# Side-chain changes in a minibinder against a Planctomycetota endonuclease

The target is an endonuclease from a Planctomycetota bacterium.

Target sequence: MGNSCVKEVGAGIGQRVVVVLPLPPRELSPNARPHWAAKARAVRQYRETAYLSSLAVRPARPLHAARVTSRFFFRTQRRRDRDNLLASLKPAFDGIADARVVANDAGMIHMPVEQYVDRTDPRVEIAVETLP

Starting binder: QRRLRFRLFSLLQKFEFGDNDIEAFKEFLKLVKQLKNKEVARAYLKRMKKYVKNDKEYREQVDKVLKKVKQ

Computed backbone of the complex, before any changes:
Amino acid sequence: MGNSCVKEVGAGIGQRVVVVLPLPPRELSPNARPHWAAKARAVRQYRETAYLSSLAVRPARPLHAARVTSRFFFRTQRRRDRDNLLASLKPAFDGIADARVVANDAGMIHMPVEQYVDRTDPRVEIAVETLP
Amino acid sequence: QRRLRFRLFSLLQKFEFGDNDIEAFKEFLKLVKQLKNKEVARAYLKRMKKYVKNDKEYREQVDKVLKKVKQ
Repeated sequence: MGNSCVKEVGAGIGQRVVVVLPLPPRELSPNARPHWAAKARAVRQYRETAYLSSLAVRPARPLHAARVTSRFFFRTQRRRDRDNLLASLKPAFDGIADARVVANDAGMIHMPVEQYVDRTDPRVEIAVETLP
Repeated sequence: QRRLRFRLFSLLQKFEFGDNDIEAFKEFLKLVKQLKNKEVARAYLKRMKKYVKNDKEYREQVDKVLKKVKQ
């Protein structure tokens, strides 16, 4: 009994990186109604900071398929729409792809957004890891 | 190193629209040398060089630090 062919089934060598960013500025919220120039500036700036932060943690080779978990750490507890939170990160995902953490943002499989409270260090942690 | 990168980005943003804050520029050059990852340091310096391209003195100072970081 026990000599069945048990193949170890796992993703390849697991790679996991975490890109840490400031919370997205309010102009990136789908609910915001900013002047178009302010929104365009916020998009460029958030994409740029995501790019620069990603360089510090990027893997040796871009991941072609990756599970992406976005964790928000807010100063206060509030009900927030998960789809709106994910949408506010679009420039960040573009910046992560710009840094070649992933081959392109189409290879990102987004997990449900998570929300936490951290009064001392509000931030977003974007974990990018190989699919199993 | 994360807080250093965030401070550097904050300083960099002052120059996107032509700000001439000499103290922010001096601080940027000081802090960028403290980055352990030279690729990241060069990326910040290239962005600053783009933003100060019309200021010969600033551009030259950025280039001097770029040469140091490559070593």

All structures and outcomes here come from computation, not from an assay.

## K46E

The first candidate reversed the charge of K46, a residue on the binder's third helix that made no steady contact with the target. Under this change, the predicted interaction was essentially unaffected.

E46 found no lasting partner either, which probably explains why its charge mattered so little. The starting binder remained the template, the best design so far and the basis for the next candidate.

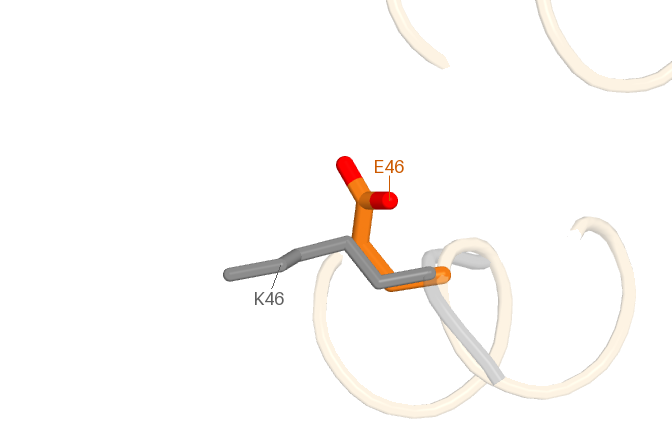
K46E, with no target residue near enough to draw; close-ups show the old side chain in gray, the new one in orange and target residues in blue. In every panel, a dashed line is a polar contact in that particular model; a bond that most other predictions lack is treated as absent in the text.

## F9R

F9, on the binder's first helix, lay against Q45, E48, T49 and L52 of a target helix. Bearing F9R, the binder was predicted to bind less strongly, and the change was dropped.

The complex could not be modelled with confidence. Arginine probably suited this spot poorly because it put a charge where a nonpolar side chain had covered the target's L52.

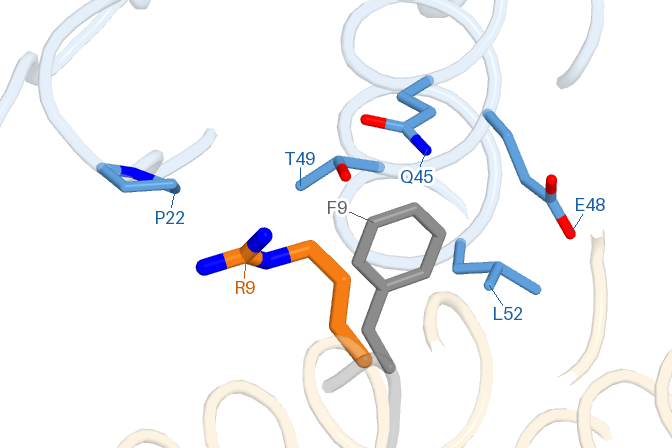
F9R with target residues P22, Q45, E48, T49 and L52.

## L12R

One turn along, the binder's L12 only grazed the target's E48 and L52. L12R seemed unfavorable to predicted binding, so leucine stayed.

Arginine might have paired with E48, but no reliable arrangement emerged. Leucine may have mattered for its nonpolar shape more than its faint contacts suggested.

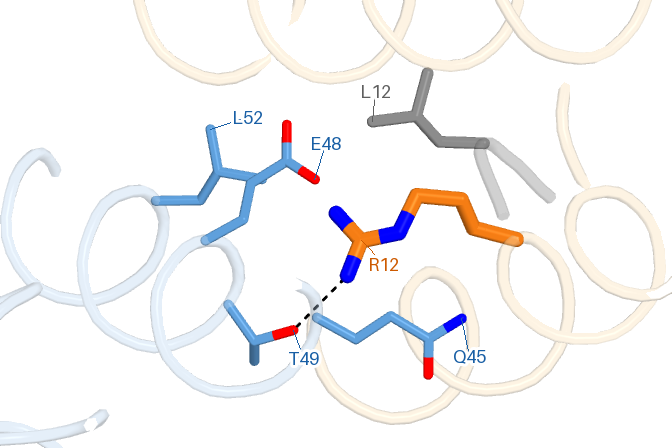
L12R with target residues Q45, E48, T49 and L52.

## R47L

R47, on the binder's third helix, rested against the target's E48 and formed a salt bridge with it. Once R47L was made, predicted recognition of the target deteriorated, and R47 was retained.

The binder's placement became uncertain. Leucine cannot pair with a carboxylate, so losing the salt bridge was the likely cost.

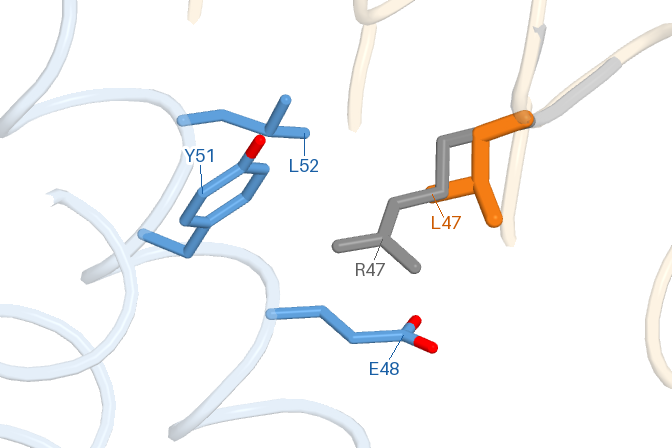
R47L with target residues E48, Y51 and L52.

## Q13H/E16D

This candidate changed two residues on the first helix. Both had hydrogen-bonded to the target's Q45; Q13 also leaned on it, while E16 formed a salt bridge with the target's R44. Next to the template, the variant was predicted to bind better, and it became the new template.

H13 stayed against Q45 and hydrogen-bonded to the target's E48. D16 kept the links to Q45 and R44, adding a salt bridge and a backbone hydrogen bond with the target's R41. The binder's F9 meanwhile traded contact with E48 for P22. The richer polar network may explain the gain, though neither change can be credited alone.

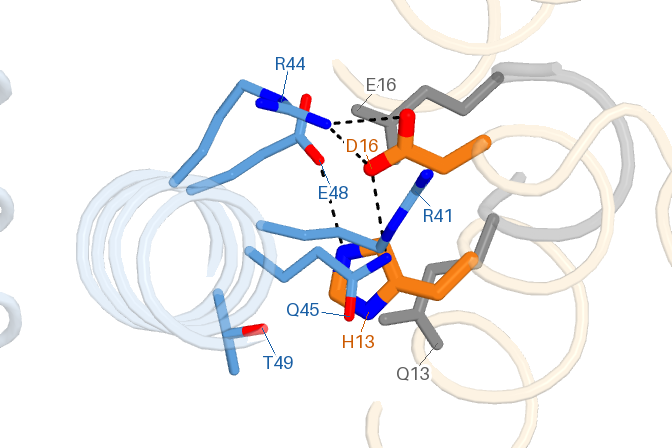
Q13H/E16D with target residues R41, R44, Q45, E48 and T49.

## L12F/H13N

Here the binder's L12, at the fringe of the target's E48 and L52, became phenylalanine, and H13, which engaged Q45 and E48, became asparagine. Predicted binding strength was far lower than for the template, and both changes were discarded.

No trustworthy model of the complex resulted. The ring may have crowded its neighbors, or the shorter asparagine may have missed E48; this pair could not separate the two.

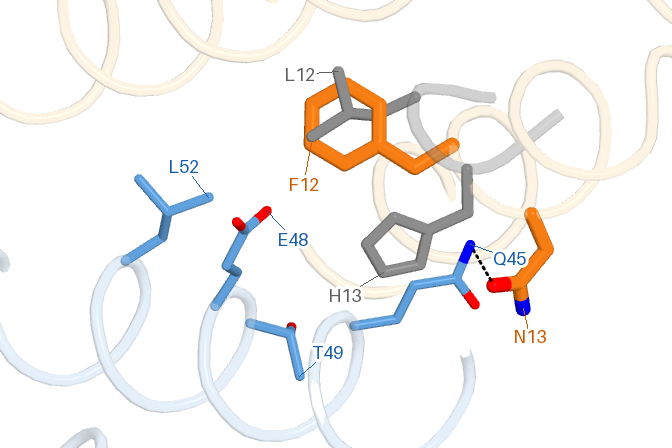
L12F/H13N with target residues Q45, E48, T49 and L52.

## A43L

A43, on the binder's third helix, just brushed the target's L52 and L55. Under A43L, the predicted interaction was strongly disfavored, so alanine stayed.

The binder had no dependable placement. A larger nonpolar group looks attractive beside two leucines, but there may have been room for little more than a methyl group.

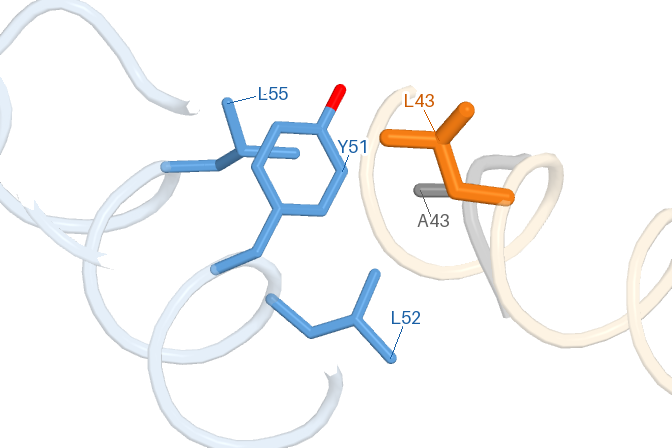
A43L with target residues Y51, L52 and L55.

## E39K

The binder's E39, earlier in the same helix, formed a salt bridge with R58 in a target loop. Bearing E39K, the binder was expected to hold the target less strongly, and the template stood.

The modelled complex was unreliable. Lysine presumably turned an attraction to R58 into a repulsion.

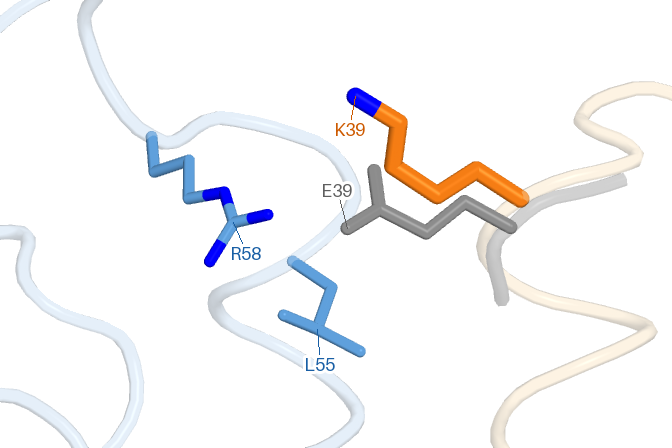
E39K with target residues L55 and R58.

## A43M

This candidate put flexible, unbranched methionine in place of the binder's A43, at the edge of the target's L52 and L55. The change appeared highly unfavorable to predicted binding and was set aside.

Again the binder could not be placed confidently. Since methionine fared as poorly as leucine, size seemed a likelier problem than branching.

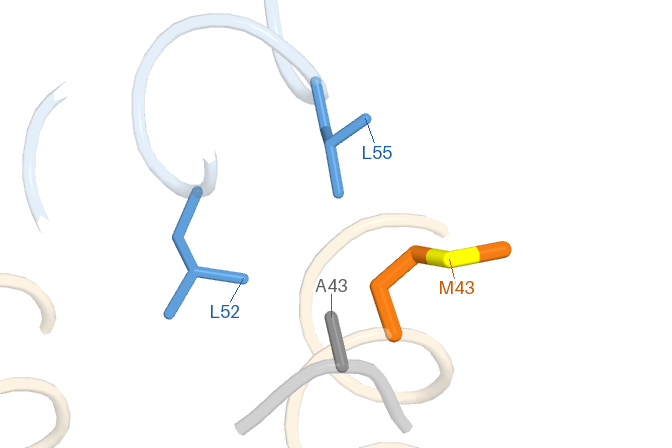
A43M with target residues L52 and L55.

## Y44K

Y44, on the binder's third helix, lay against the target's L52. With Y44K in place, predicted recognition deteriorated sharply, and the change was not kept.

There was no convincing bound arrangement. Lysine may have been costly because it brought a charge next to the nonpolar L52 and close to the binder's own R47.

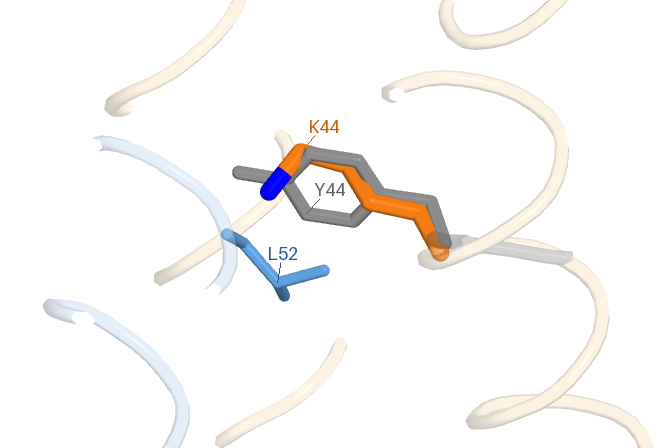
Y44K with target residue L52, the variant laid onto the earlier design's pose.

## Y44A

The same tyrosine, with its contact to the target's L52, was next cut back to alanine. Compared with the template, this variant was predicted to bind better, and Y44A was carried forward.

A44 made only a glancing contact with L52. Elsewhere, the binder's E39 settled against the target's L55, while F9 left P22 and D16 lost its salt bridge to R41. These contacts do not readily explain the gain. The ring was evidently dispensable, and a small, neutral, helix-favoring residue may have let the helix sit more comfortably than tyrosine or lysine did.

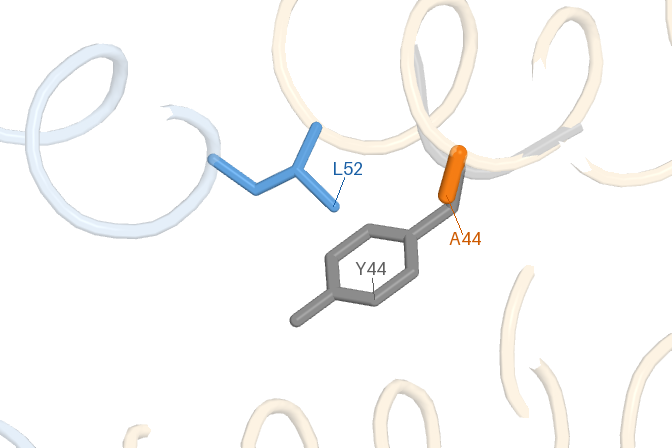
Y44A with target residue L52.

## D16N

The binder's D16 now held a salt bridge to the target's R44 and a hydrogen bond to Q45. Computed binding strength for D16N fell far below the template's, so aspartate remained.

N16 lost both interactions and merely skimmed R44 and E48. The binder's H13 gained contact with E48 and hydrogen bonds to T49 and the Q45 backbone, but these did not compensate. Asparagine is nearly the same size as aspartate, which pointed to the negative charge as the useful feature.

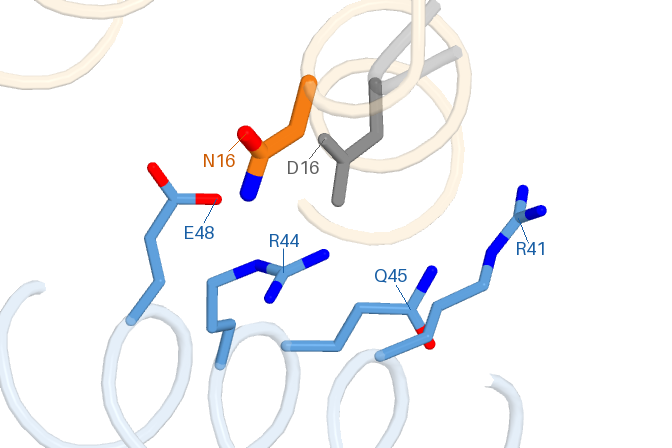
D16N with target residues R41, R44, Q45 and E48.

## L12A

This candidate shortened the binder's L12, still only lightly touching the target's E48 and L52. Under L12A, the modelled interaction was heavily disfavored, and leucine was kept.

A12 had no persistent target contact. Losing so little seems insufficient to explain the drop. With arginine also faring poorly, leucine may have supported neighboring side chains or the binder's own helix packing.

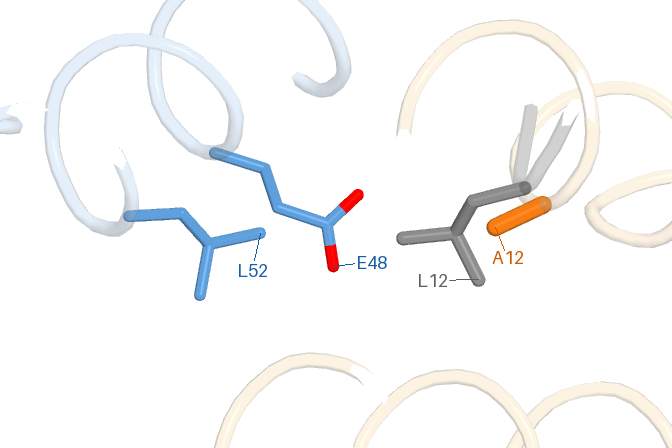
L12A with target residues E48 and L52.

## Y51K

The binder's Y51, on the third helix, hydrogen-bonded to the target's E48. Bearing Y51K, the binder was predicted to bind more strongly, and this candidate became the template.

K51 formed a salt bridge with E48, plausibly a stronger attraction than the neutral hydroxyl had offered. The gain came even though the binder's D16 lost its salt bridge to R44 and now sat near the like-charged E48.

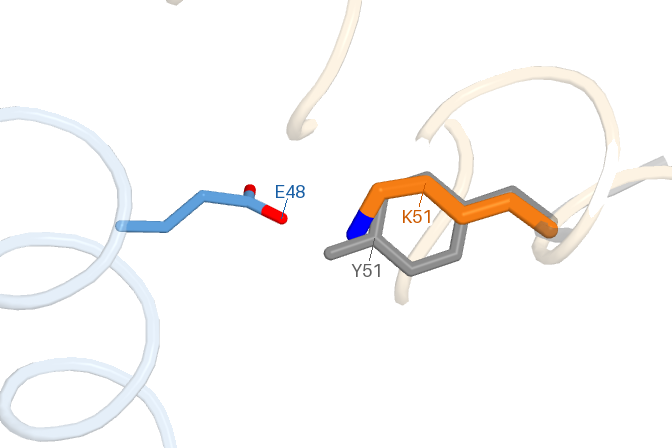
Y51K with target residue E48.

## F9I

By this stage, the binder's F9 rested on the target's T49 and L52. Placed in the template, F9I seemed favorable to predicted binding and was adopted.

I9 covered the same residues. The binder's R5 came against the target's S53 and hydrogen-bonded to it, while F6 left V20 and R2 drew near the like-charged R123. Unlike arginine, isoleucine kept the site nonpolar, and its compact shape may have let the first helix settle closer to S53.

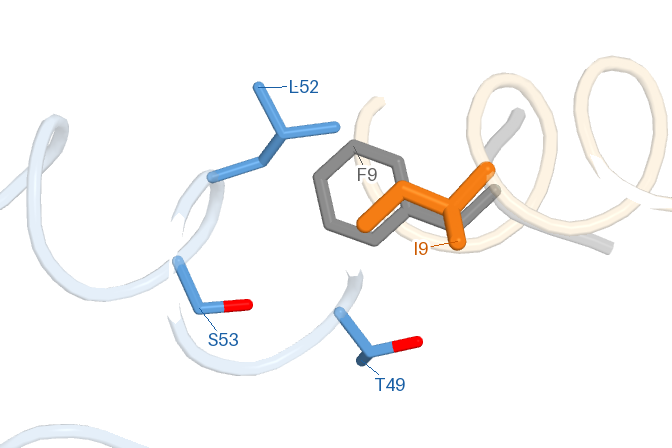
F9I with target residues T49, L52 and S53.

## V40Q

V40, on the binder's third helix, nestled against the target's L55 and A56. When V40Q was made, predicted recognition deteriorated, so valine stayed.

Q40 hydrogen-bonded to the backbone of the target's L52 but gave up valine's packing. The polar contact was apparently a poor exchange for a close nonpolar fit.

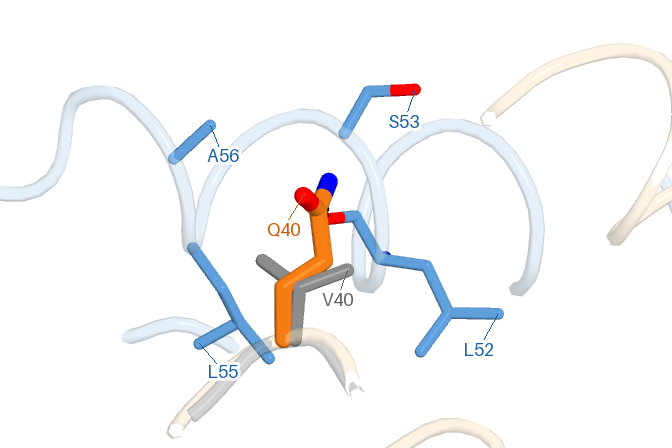
V40Q with target residues L52, S53, L55 and A56.

## F6N/V40Y

This candidate altered the binder's F6, which lay on the target's L21 and P22, together with V40, which met L55 and A56. Next to the template, it was predicted to bind far worse, and neither change was kept.

N6 made no lasting contact, Y40 lay against L52 instead of valine's partners, and the binder's R5 lost its hold on S53. Disturbing both nonpolar patches probably caused the drop, but each change's share was unknown.

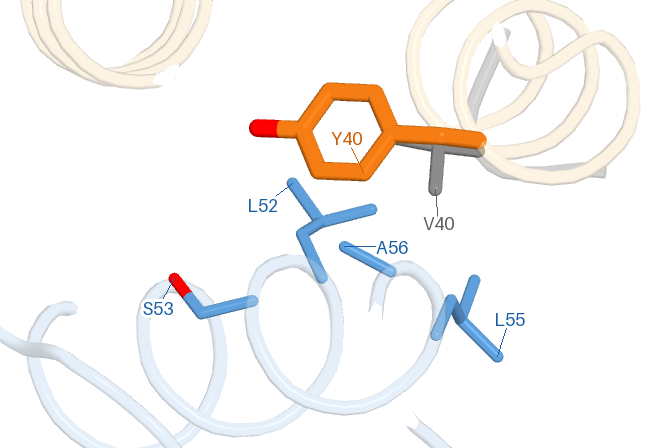
V40Y, from the F6N/V40Y candidate, with target residues L52, S53, L55 and A56.

## F17L

F17, on the binder's first helix, lay against the target's R41. Expected binding strength for F17L was far lower than for the template, and phenylalanine was retained.

The binder shifted, leaving L17 with only a faint touch on the target's P25. Its R2 lost V20 and the salt bridge to D121, although F6 reached V20 and R123, and I9 reached S53. An aromatic face can pair well with arginine, so F17 may have anchored the helix in a way leucine could not.

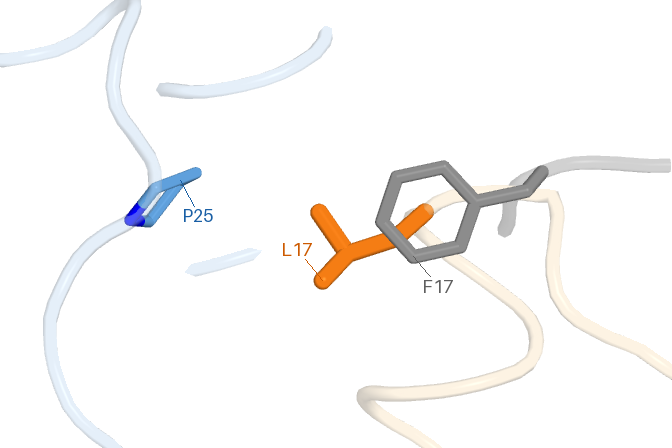
F17L with target residue P25, the old binder laid onto the new pose.

## H13N/A43V

The binder's H13 lay against the target's Q45 and hydrogen-bonded to its backbone and to E48, while A43 skimmed the target's Y51, L52 and L55. Under H13N/A43V, the predicted interaction was strongly disfavored, and the template was unchanged.

N13 still touched Q45 but lost the hydrogen bonds, while V43 pressed more fully on all of alanine's neighbors. Lost polar bonds, crowding at position 43, or both could have been responsible, as neither change was tried alone.

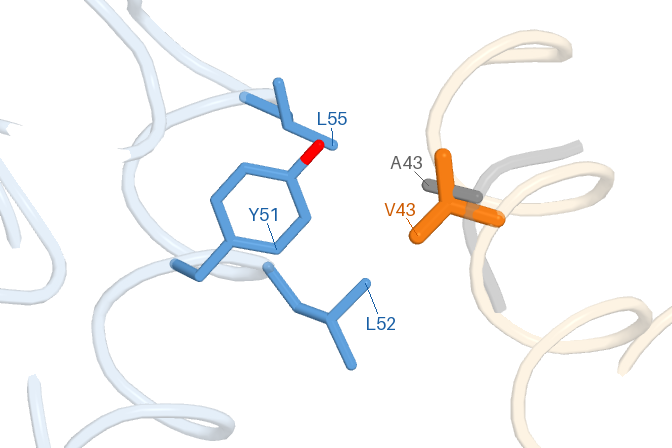
A43V, from the H13N/A43V candidate, with target residues Y51, L52 and L55.

## The final design and what the target wants

The best design carried F9I/Q13H/E16D/Y44A/Y51K. It was predicted to bind far better than the starting binder, with a confidently modelled interface.

Final binder: QRRLRFRLISLLHKFDFGDNDIEAFKEFLKLVKQLKNKEVARAALKRMKKKVKNDKEYREQVDKVLKKVKQ

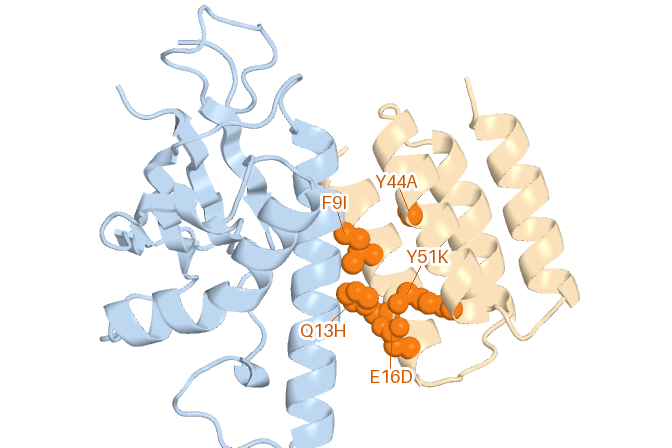
The final complex, with the target in pale blue, the binder in pale orange and side chains that differ from the start as orange spheres.

The predictions favor compact nonpolar side chains along the target helix from T49 to A56: isoleucine at binder position 9, valine at 40, and alanine at 43 and 44. They also favor leucine at 12, despite its slight contact, and an aromatic ring at 17 against the target's R41.

Around these, the predictions favor matched charges and hydrogen bonds. The binder's R47 and K51 pair with the target's E48, and its E39 with R58. Histidine at 13 and aspartate at 16, which arrived together, engage the target's Q45, with H13 also reaching E48. The binder's R2 (against V20 and D121), R5 (against S53) and F6 (against L21 and P22) complete the interface, though none was changed alone.

The changes to avoid, by these predictions, are positive charges at 9, 12, 39 or 44, bulk at 43, glutamine at 40, trimming the side chain at 12 or 17, and neutralizing 16 or 47.